Mutations at the interface of a nanobody designed against the exodeoxyribonuclease 7 small subunit

A helical surface that mixes acidic, basic and amide side chains with scattered hydrophobic ones poses a chemical problem: a binder has to cover the nonpolar patches while compensating the polar groups that it removes from water. The target here, the small subunit of exodeoxyribonuclease 7 from Alphaproteobacteria, presents such a surface, and the binder is a 112-residue nanobody. All structures and outcomes described below are computed predictions, and none has been measured in the laboratory.

Target sequence: MSDQTEMEKEISQMSFEQALEALEEIVDSLESGNVALEQSIQIYQRGNLLRLHCEAKLKDAQSKIEKITGEGDGGAGDGGAGDGENPGTEPLDIG

Starting nanobody: EVQLVESGGGLVQAGGSLRLSCVASGITFKYNPLAWYRQPPGNERDWVATIQGKVLNYADSVKGRFTVSRDNAKNTLYLQMNSLEPEDTATYYCWDYNSRIWGQGTLVTVSS

The predicted pose of the binder on its target:
Amino acid sequence: MSDQTEMEKEISQMSFEQALEALEEIVDSLESGNVALEQSIQIYQRGNLLRLHCEAKLKDAQSKIEKITGEGDGGAGDGGAGDGENPGTEPLDIG
Amino acid sequence: EVQLVESGGGLVQAGGSLRLSCVASGITFKYNPLAWYRQPPGNERDWVATIQGKVLNYADSVKGRFTVSRDNAKNTLYLQMNSLEPEDTATYYCWDYNSRIWGQGTLVTVSS
């Protein structure tokens, strides 16, 4: 499956928006019925790689948002960082 | 049988332009995801651009300078390359995603 590596090179360089647009086009192609069964299998595999890439981008964005909110006073990095309840001593927020 | 033949490569001065062509046979060109890849001398093959239906995607390094397009009536994929830089020097390949067929490549050399 060396061709999967080449697809990963392509997809890894896509932004979330690019990958989402490409994924939407795959759905349109499959719904149109203009794609033979063997090509549908190949296109479905590409769609799955695009979906995984979109998910990774969303998780990365979510992680960056959590880092920003967690960098308040405490810097604890645990999901329980307080933000507005304890303005002076947030690192002791027990969730 | 799927067959892809690239042409249009050559020597060009930095800042210049080239248009590559890839003629395909044996595929349903209209719906196939088709891509341009390039292999710089001594390096691995890297993705350049993809046309998938109406969707066009470009590597960041070529965005705004390269344009992929196709002419379904002629079964031809194009890559318009503008504002060429020495780092664009490579053998350029066209690739049919569904059949997993590569063309033979066309060499582009950008002189500084």

Residues are numbered sequentially along each chain, without an antibody numbering scheme. In the starting model, the nanobody framework meets the target's N-terminal helix: binder Y37 and W102 lie against target E6, binder E44 and R45 engage target K9, and binder W47 covers target E10 and Q13. The binding loops extend this footprint. CDR1 reaches target N34 and R46, CDR2 touches target residues from E10 to I26 as well as R46, and CDR3 meets target D3, M7 and Q39. Each variant is made from, and compared with, the best design so far, called the parent. Mutated positions always belong to the binder.

Variant 1 combines Q to I at position 52 in CDR2 with R to L at position 100 in CDR3, and predicted binding is much weaker. In the parent, binder Q52 hydrogen bonds to target R46 and the backbone of target A22, while binder R100 forms a salt bridge with target D3. Hydrocarbon side chains can do neither job. The variant cannot be placed reliably on the target, and the cost of each mutation is unresolved.

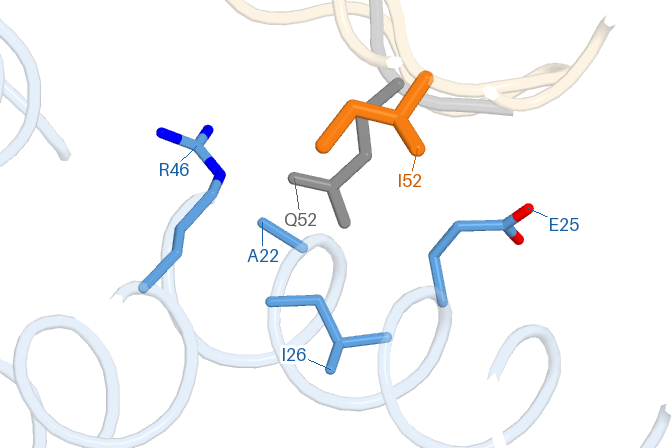
Q to I at position 52, overlaid on the parent's pose, with the old side chain in gray, the new one in orange and target A22, E25, I26 and R46 in blue. The close-ups each come from a single predicted structure, whose polar contacts are dashed; the discussion ignores those that don't recur across predictions.

Variant 2 changes T to Y at position 50 in CDR2 and Y to I at position 97 in CDR3. The predicted effect is strongly negative, and no dependable binding geometry emerges. Binder T50 ordinarily sits against target E10 and hydrogen bonds to it, and binder Y97 rests on target M7. A large ring may not fit the space occupied by threonine, although this pair alone cannot assign the loss.

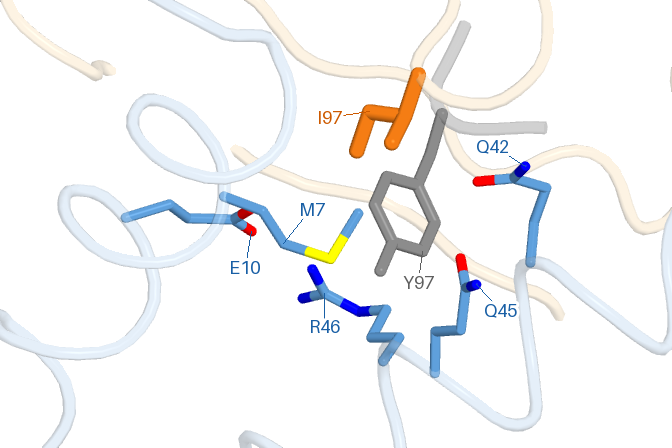
Y to I at position 97, with target M7, E10, Q42, Q45 and R46.

Variant 3, Y to H at position 97, is predicted to be neutral. The smaller ring keeps the contact with target M7 and also reaches target Q42 and R46. Elsewhere, the backbone of binder L56 gains a hydrogen bond to target Q18, but binder N57 loses its packing there, and framework hydrogen bonds to target E6 and K9 disappear. Gains and losses may cancel, and the starting design remains the parent.

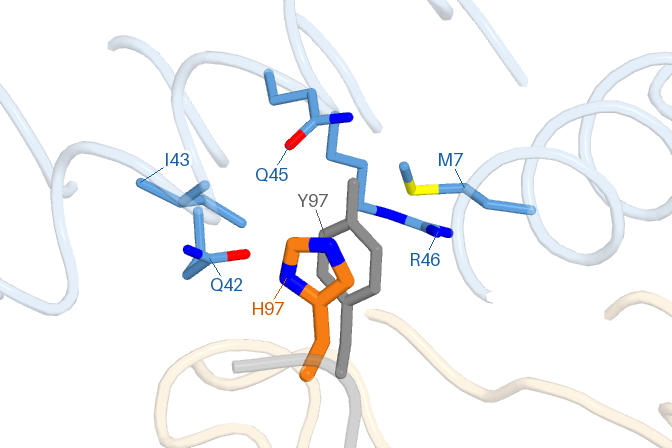
Y to H at position 97, with target M7, Q42, I43, Q45 and R46.

Variant 4 carries only Y to I at position 97, and the modelled interaction gets stronger. Binder I97 lies against both M7 and R46 of the target. Binder W95 now meets target E6 and binder R100 hydrogen bonds to target Q45, while some CDR1 and CDR2 contacts lapse. Histidine also reaches target R46 without benefit, so the gain may reflect how a compact aliphatic group fits between methionine and the carbon chain of arginine. The result also points to Y50 as the likely problem in variant 2. This variant becomes the parent.

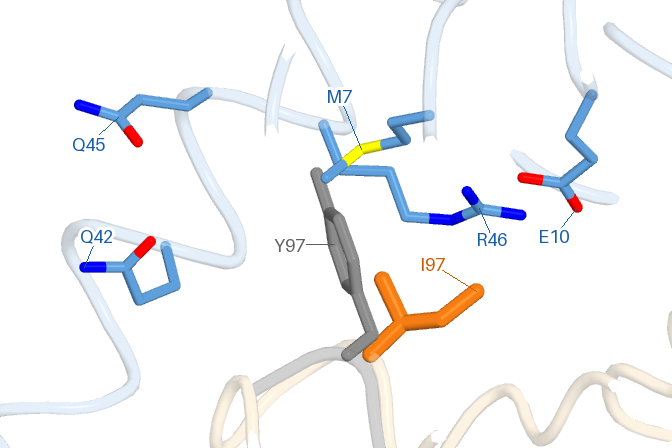
Y to I at position 97, among target M7, E10, Q42, Q45 and R46.

In variant 5, Q to L at position 52 and N to H at position 57, both in CDR2, are together predicted to be strongly deleterious. The parent uses Q52 to hydrogen bond to target A22 and R46, and N57 to contact target M14 and hydrogen bond to target Q18. With both amides replaced, the model finds no reliable arrangement, so the new contacts cannot be described.

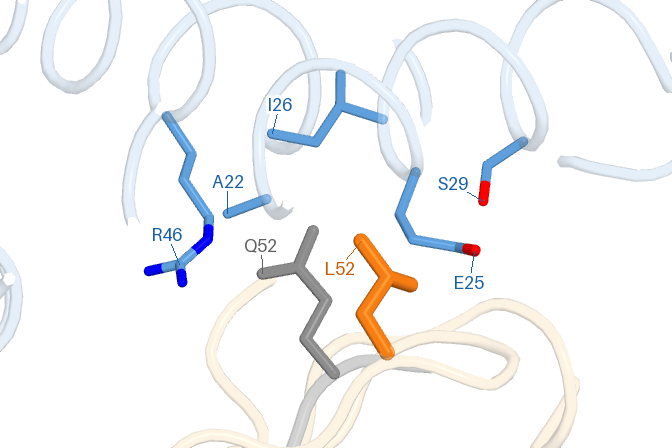
Q to L at position 52, with target A22, E25, I26, S29 and R46.

Variant 6 has Q to L at position 52 alone, and predicted binding is again much weaker, with no trustworthy placement. This mutation is therefore sufficient for a large loss, and the effect of H57 remains unknown. Leucine is close to glutamine in size, which suggests that the missing property is a polar tip able to pair with target R46 or the nearby backbone.

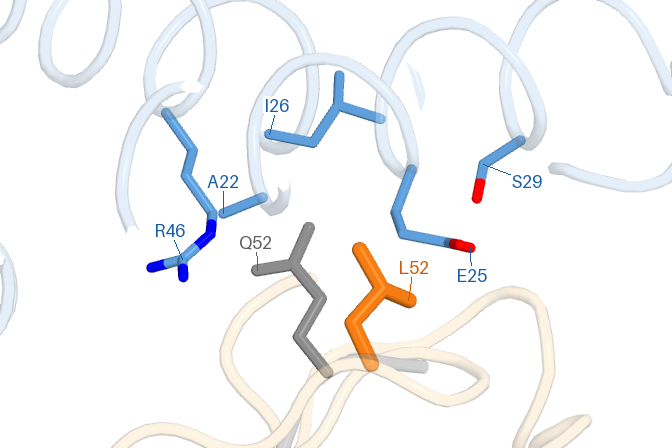
Q to L at position 52, beside target A22, E25, I26, S29 and R46.

Variant 7 changes S to I at position 99 in CDR3, with a negative predicted effect. Both side chains only graze target Q39, so the contacts do not explain the loss. One possibility is that a branched hydrophobic residue is poorly suited to this loop position at the edge of the interface.

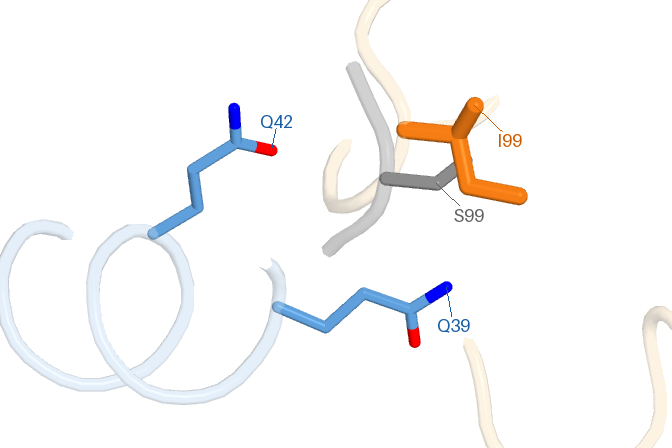
S to I at position 99, with target Q39 and Q42.

With S to N at position 99, variant 8 leaves predicted binding about the same. Asparagine turns the glancing contact with target Q39 into a hydrogen bond. Such a peripheral bond may be worth little more than the bonds to water that it replaces, and the mutation is not retained.

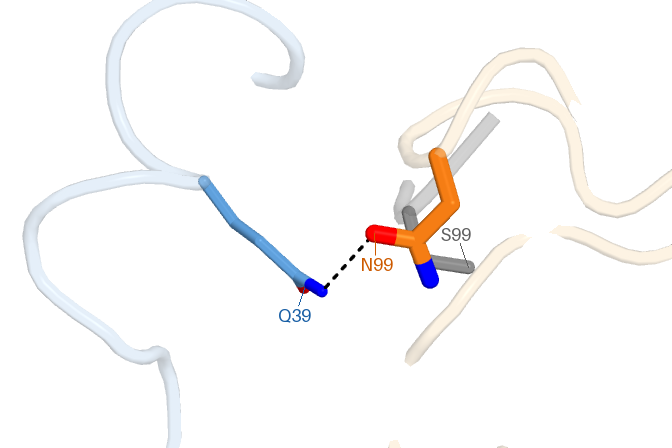
S to N at position 99, with target Q39.

Variant 9, P to A at position 33 in CDR1, is predicted to be neutral. Alanine rests against target R46 as proline does. The backbone of binder K54 gains a hydrogen bond to target E25 and binder R100 meets target M7, while binder N57 loses packing against target Q18. The proline ring appears dispensable, but removing it brings no advantage and P33 stays.

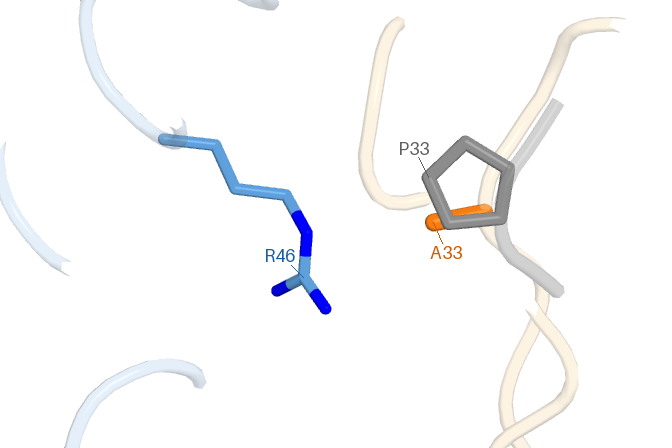
P to A at position 33, with target R46.

Variant 10 changes I to G at position 97, and the modelled interaction gets weaker. Without a side chain, this position loses target M7 and R46. Binder R45, N57 and W95 also give up contacts, although CDR2 gains some packing on target A22 and I26. The likely cause is an unfilled space, perhaps compounded by the flexibility of glycine.

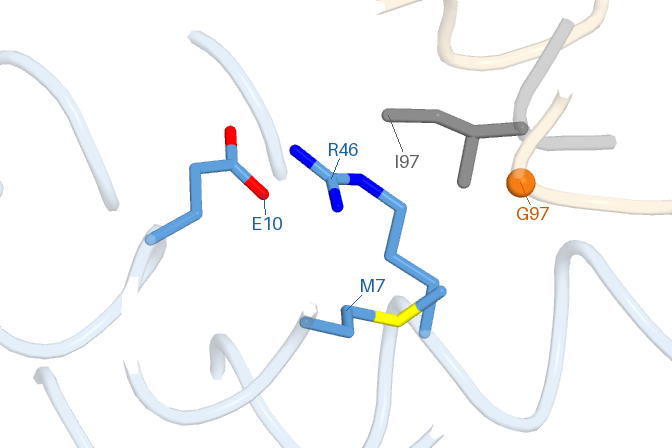
I to G at position 97, with target M7, E10 and R46.

Variant 11 pairs N to A at position 98 with R to E at position 100, both in CDR3, and the predicted effect is positive. Binder N98 touches target I43, whereas A98 touches both Q39 and I43. Binder E100 keeps arginine's hydrogen bond to target Q42, loses the one to target Q45, and places a negative charge near target D3. In addition, binder P33 reaches target I43 and binder S99 hydrogen bonds to target Q39. Closer seating against this helix may outweigh the charge repulsion, but neither mutation can be credited separately. Both pass into the new parent.

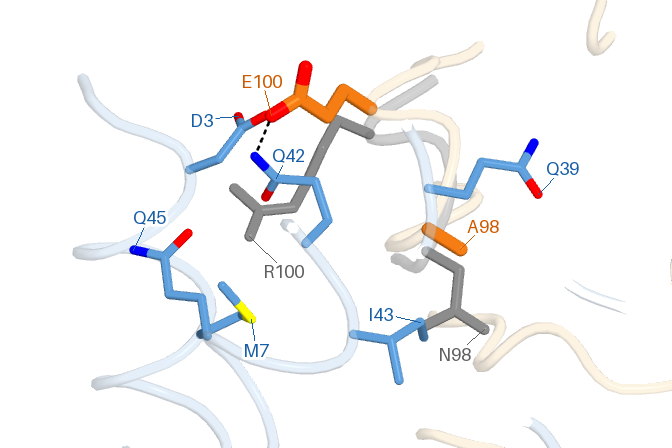
N to A at position 98 and R to E at position 100, with target D3, M7, Q39, Q42, I43 and Q45.

Variant 12 changes F to S at position 29 and K to E at position 30 in CDR1, and the modelled interaction is essentially unchanged. Neither original residue has a persistent target contact. Binder S29 only brushes target N34, and binder E30 stays clear of the interface. New contacts from binder Y31 to target S29 and from binder N32 to target Q39 bring no net gain, so the parent is kept.

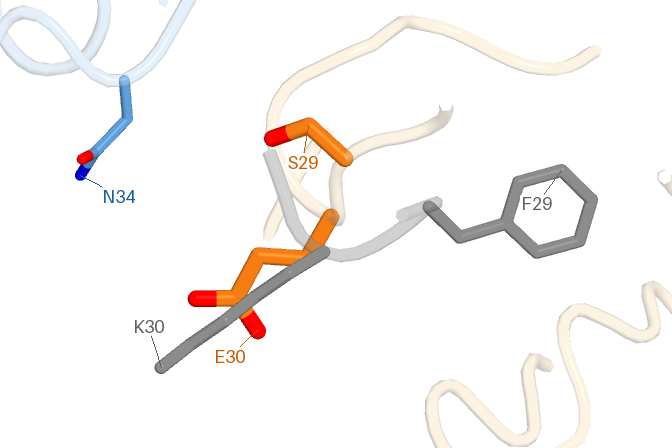
F to S at position 29 and K to E at position 30, with target N34.

For variant 13, Q to Y at position 52 and V to L at position 55 in CDR2, predicted binding is weaker. Binder L55 touches target E21 and E25, as valine does. Binder Y52 still lies on target E25 and I26 but lacks the hydrogen bonds to target A22 and R46. Packing is also lost between binder I97 and target R46, and between binder N57 and target Q18. These changes implicate the tyrosine, although it is not tested alone.

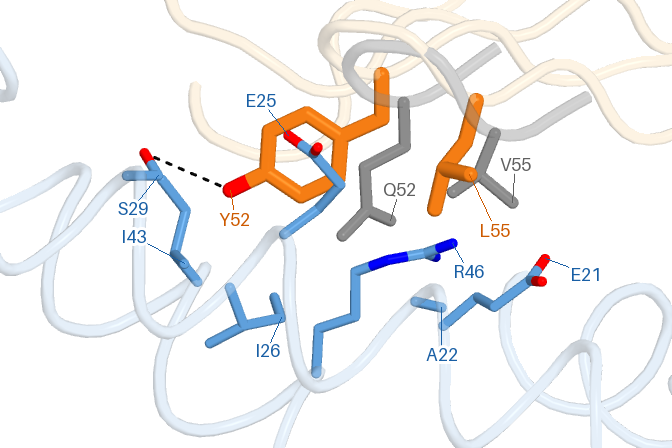
Q to Y at position 52 and V to L at position 55, with target E21, A22, E25, I26 and R46.

Variant 14 combines K to E at position 30 with Q to E at position 52, and is predicted to be beneficial. Binder E52 stays against target I26 and forms a salt bridge with target R46 in place of glutamine's hydrogen bond. It gives up the contacts with target A22 and E25, and binder S99 loses its bond to target Q39. Position 30 still has no lasting contact, and E30 is also present in the neutral variant 12, so the new charge pair is the more plausible source of the gain. Both mutations are carried forward.

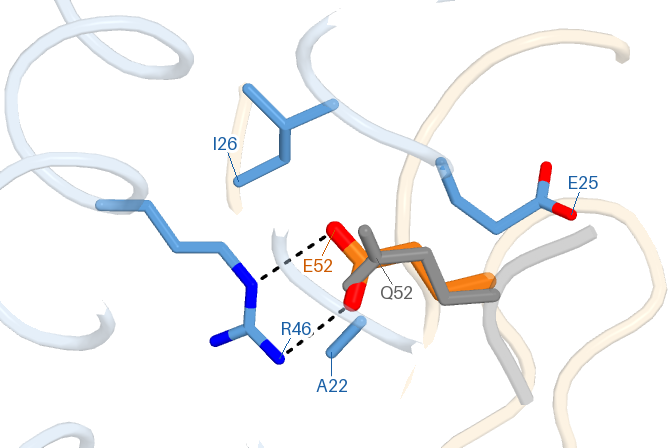
Q to E at position 52, with target A22, E25, I26 and R46.

Variant 15 introduces N to I at position 32 in CDR1 and E to Q at position 52, and the modelled interaction gets weaker. Binder Q52 recovers its bond to the backbone of target A22, but the salt bridge with target R46 reverts to a hydrogen bond. Binder I32, like asparagine, only skims target Q39, and also brushes target I43. Binder Y31 gains contacts with target S29, S32 and N34, which apparently do not make up for the lost charge pair.

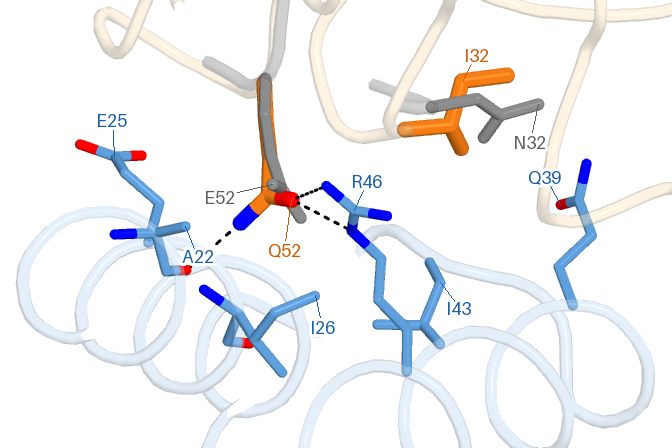
N to I at position 32 and E to Q at position 52, with target A22, E25, I26, Q39, I43 and R46.

In variant 16, T to Q at position 50 and S to D at position 99 have a strongly negative predicted effect. The parent's T50 fits against target E10 and hydrogen bonds to it, while its S99 scarcely reaches target Q39. The variant has no well-defined position on the target. As in variant 2, a larger residue at position 50 may crowd the interface, but a cost from placing aspartate next to binder E100 cannot be excluded.

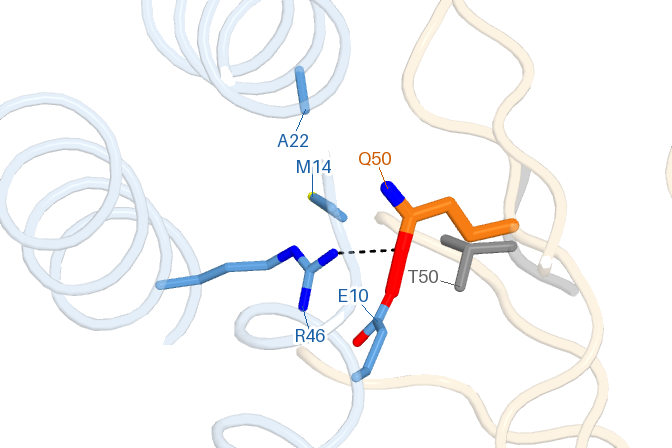
T to Q at position 50, with target E10, M14, A22 and R46.

Variant 17 changes T to S at position 50 and E to Q at position 52, and predicted binding is weaker. Serine preserves the hydrogen bond to target E10 but, lacking threonine's methyl group, loses the packing. Binder Q52 again replaces the salt bridge to target R46 with a hydrogen bond, while contacts with target A22, E25 and Q39 return. Either mutation could contribute to the loss.

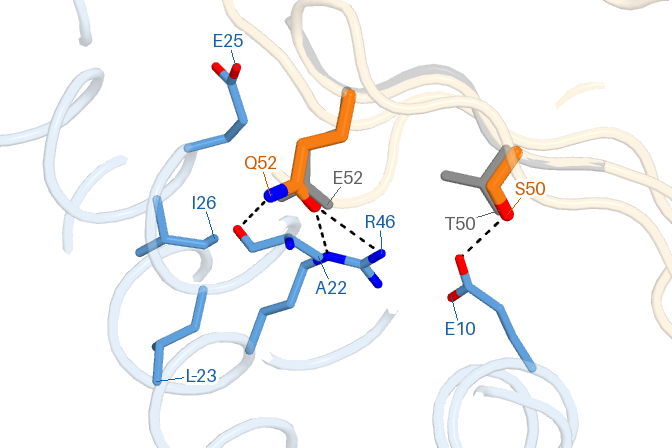
T to S at position 50 and E to Q at position 52, with target E10, A22, E25, I26 and R46.

Variant 18 joins N to I at position 32 with S to N at position 99, and predicted binding barely changes. Binder N99 rests on target Q39 and hydrogen bonds to it, binder I32 lightly touches target Q39 and I43, and the backbone of binder Y31 bonds to target S29. As in variant 8, extra peripheral contacts seem to add little, and neither mutation is kept. The apparent tolerance of I32 suggests that position 52 accounts for the loss in variant 15.

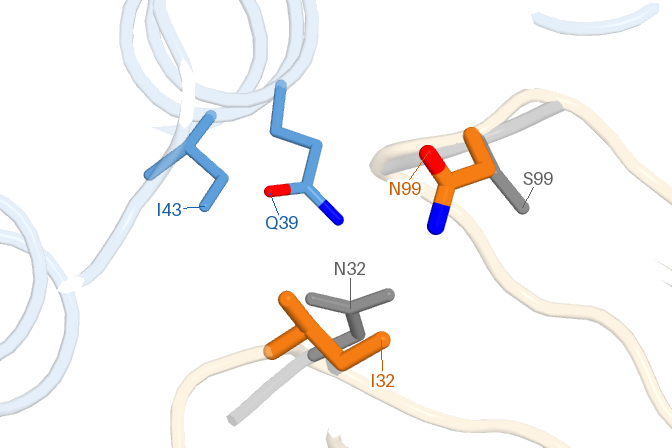
N to I at position 32 and S to N at position 99, with target Q39 and I43.

Variant 19, with T to I at position 28 in CDR1 and E to Q at position 52, is predicted to be deleterious. Position 28 goes from no stable contact to a marginal one with target N34. Binder Q52 regains target A22 and E25 but forfeits the salt bridge with target R46. Every variant that restores this glutamine fares worse despite a different accompanying mutation, which supports a preference for glutamate.

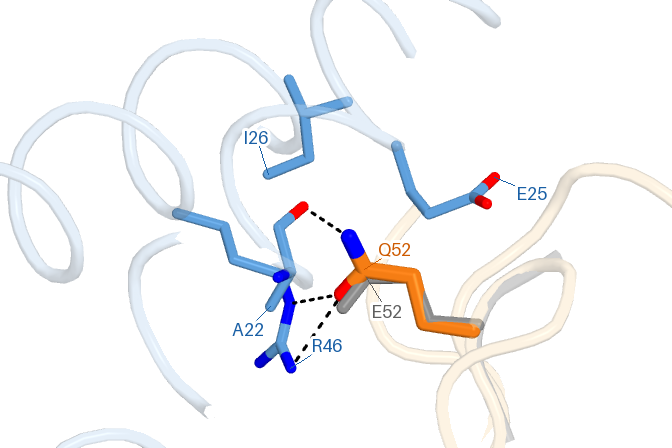
E to Q at position 52, with target A22, E25, I26 and R46.

The best design overall is variant 14. It differs from the start by K to E at position 30, Q to E at position 52, Y to I at position 97, N to A at position 98 and R to E at position 100. Its predicted binding is much stronger than that of the starting nanobody, although the interface is modelled with only moderate confidence.

Final nanobody: EVQLVESGGGLVQAGGSLRLSCVASGITFEYNPLAWYRQPPGNERDWVATIEGKVLNYADSVKGRFTVSRDNAKNTLYLQMNSLEPEDTATYYCWDIASEIWGQGTLVTVSS

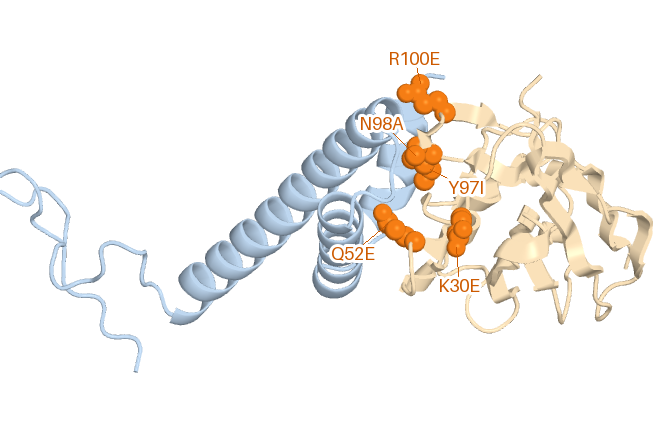
The whole final complex, with the target in pale blue, the binder in pale orange and the side chains that differ from the start as orange spheres.

The predictions favor a binder organized around target R46, with glutamate at position 52 to pair with its charge and a compact hydrophobic residue, isoleucine, at position 97 to lie between it and target M7. They favor keeping the small, hydroxyl-bearing threonine at position 50 against target E10, and they support A98 and E100 as a pair along target Q39, Q42 and I43. Binder Y37, E44, R45, W47, W95 and W102 cover the target's N-terminal helix in the model, although no variant tests them. The changes to avoid are a hydrophobic or aromatic residue at position 52, glycine at position 97, isoleucine at position 99 and, probably, a larger side chain at position 50. Additional contacts at the periphery, through CDR1 or position 99, offer little predicted benefit on their own.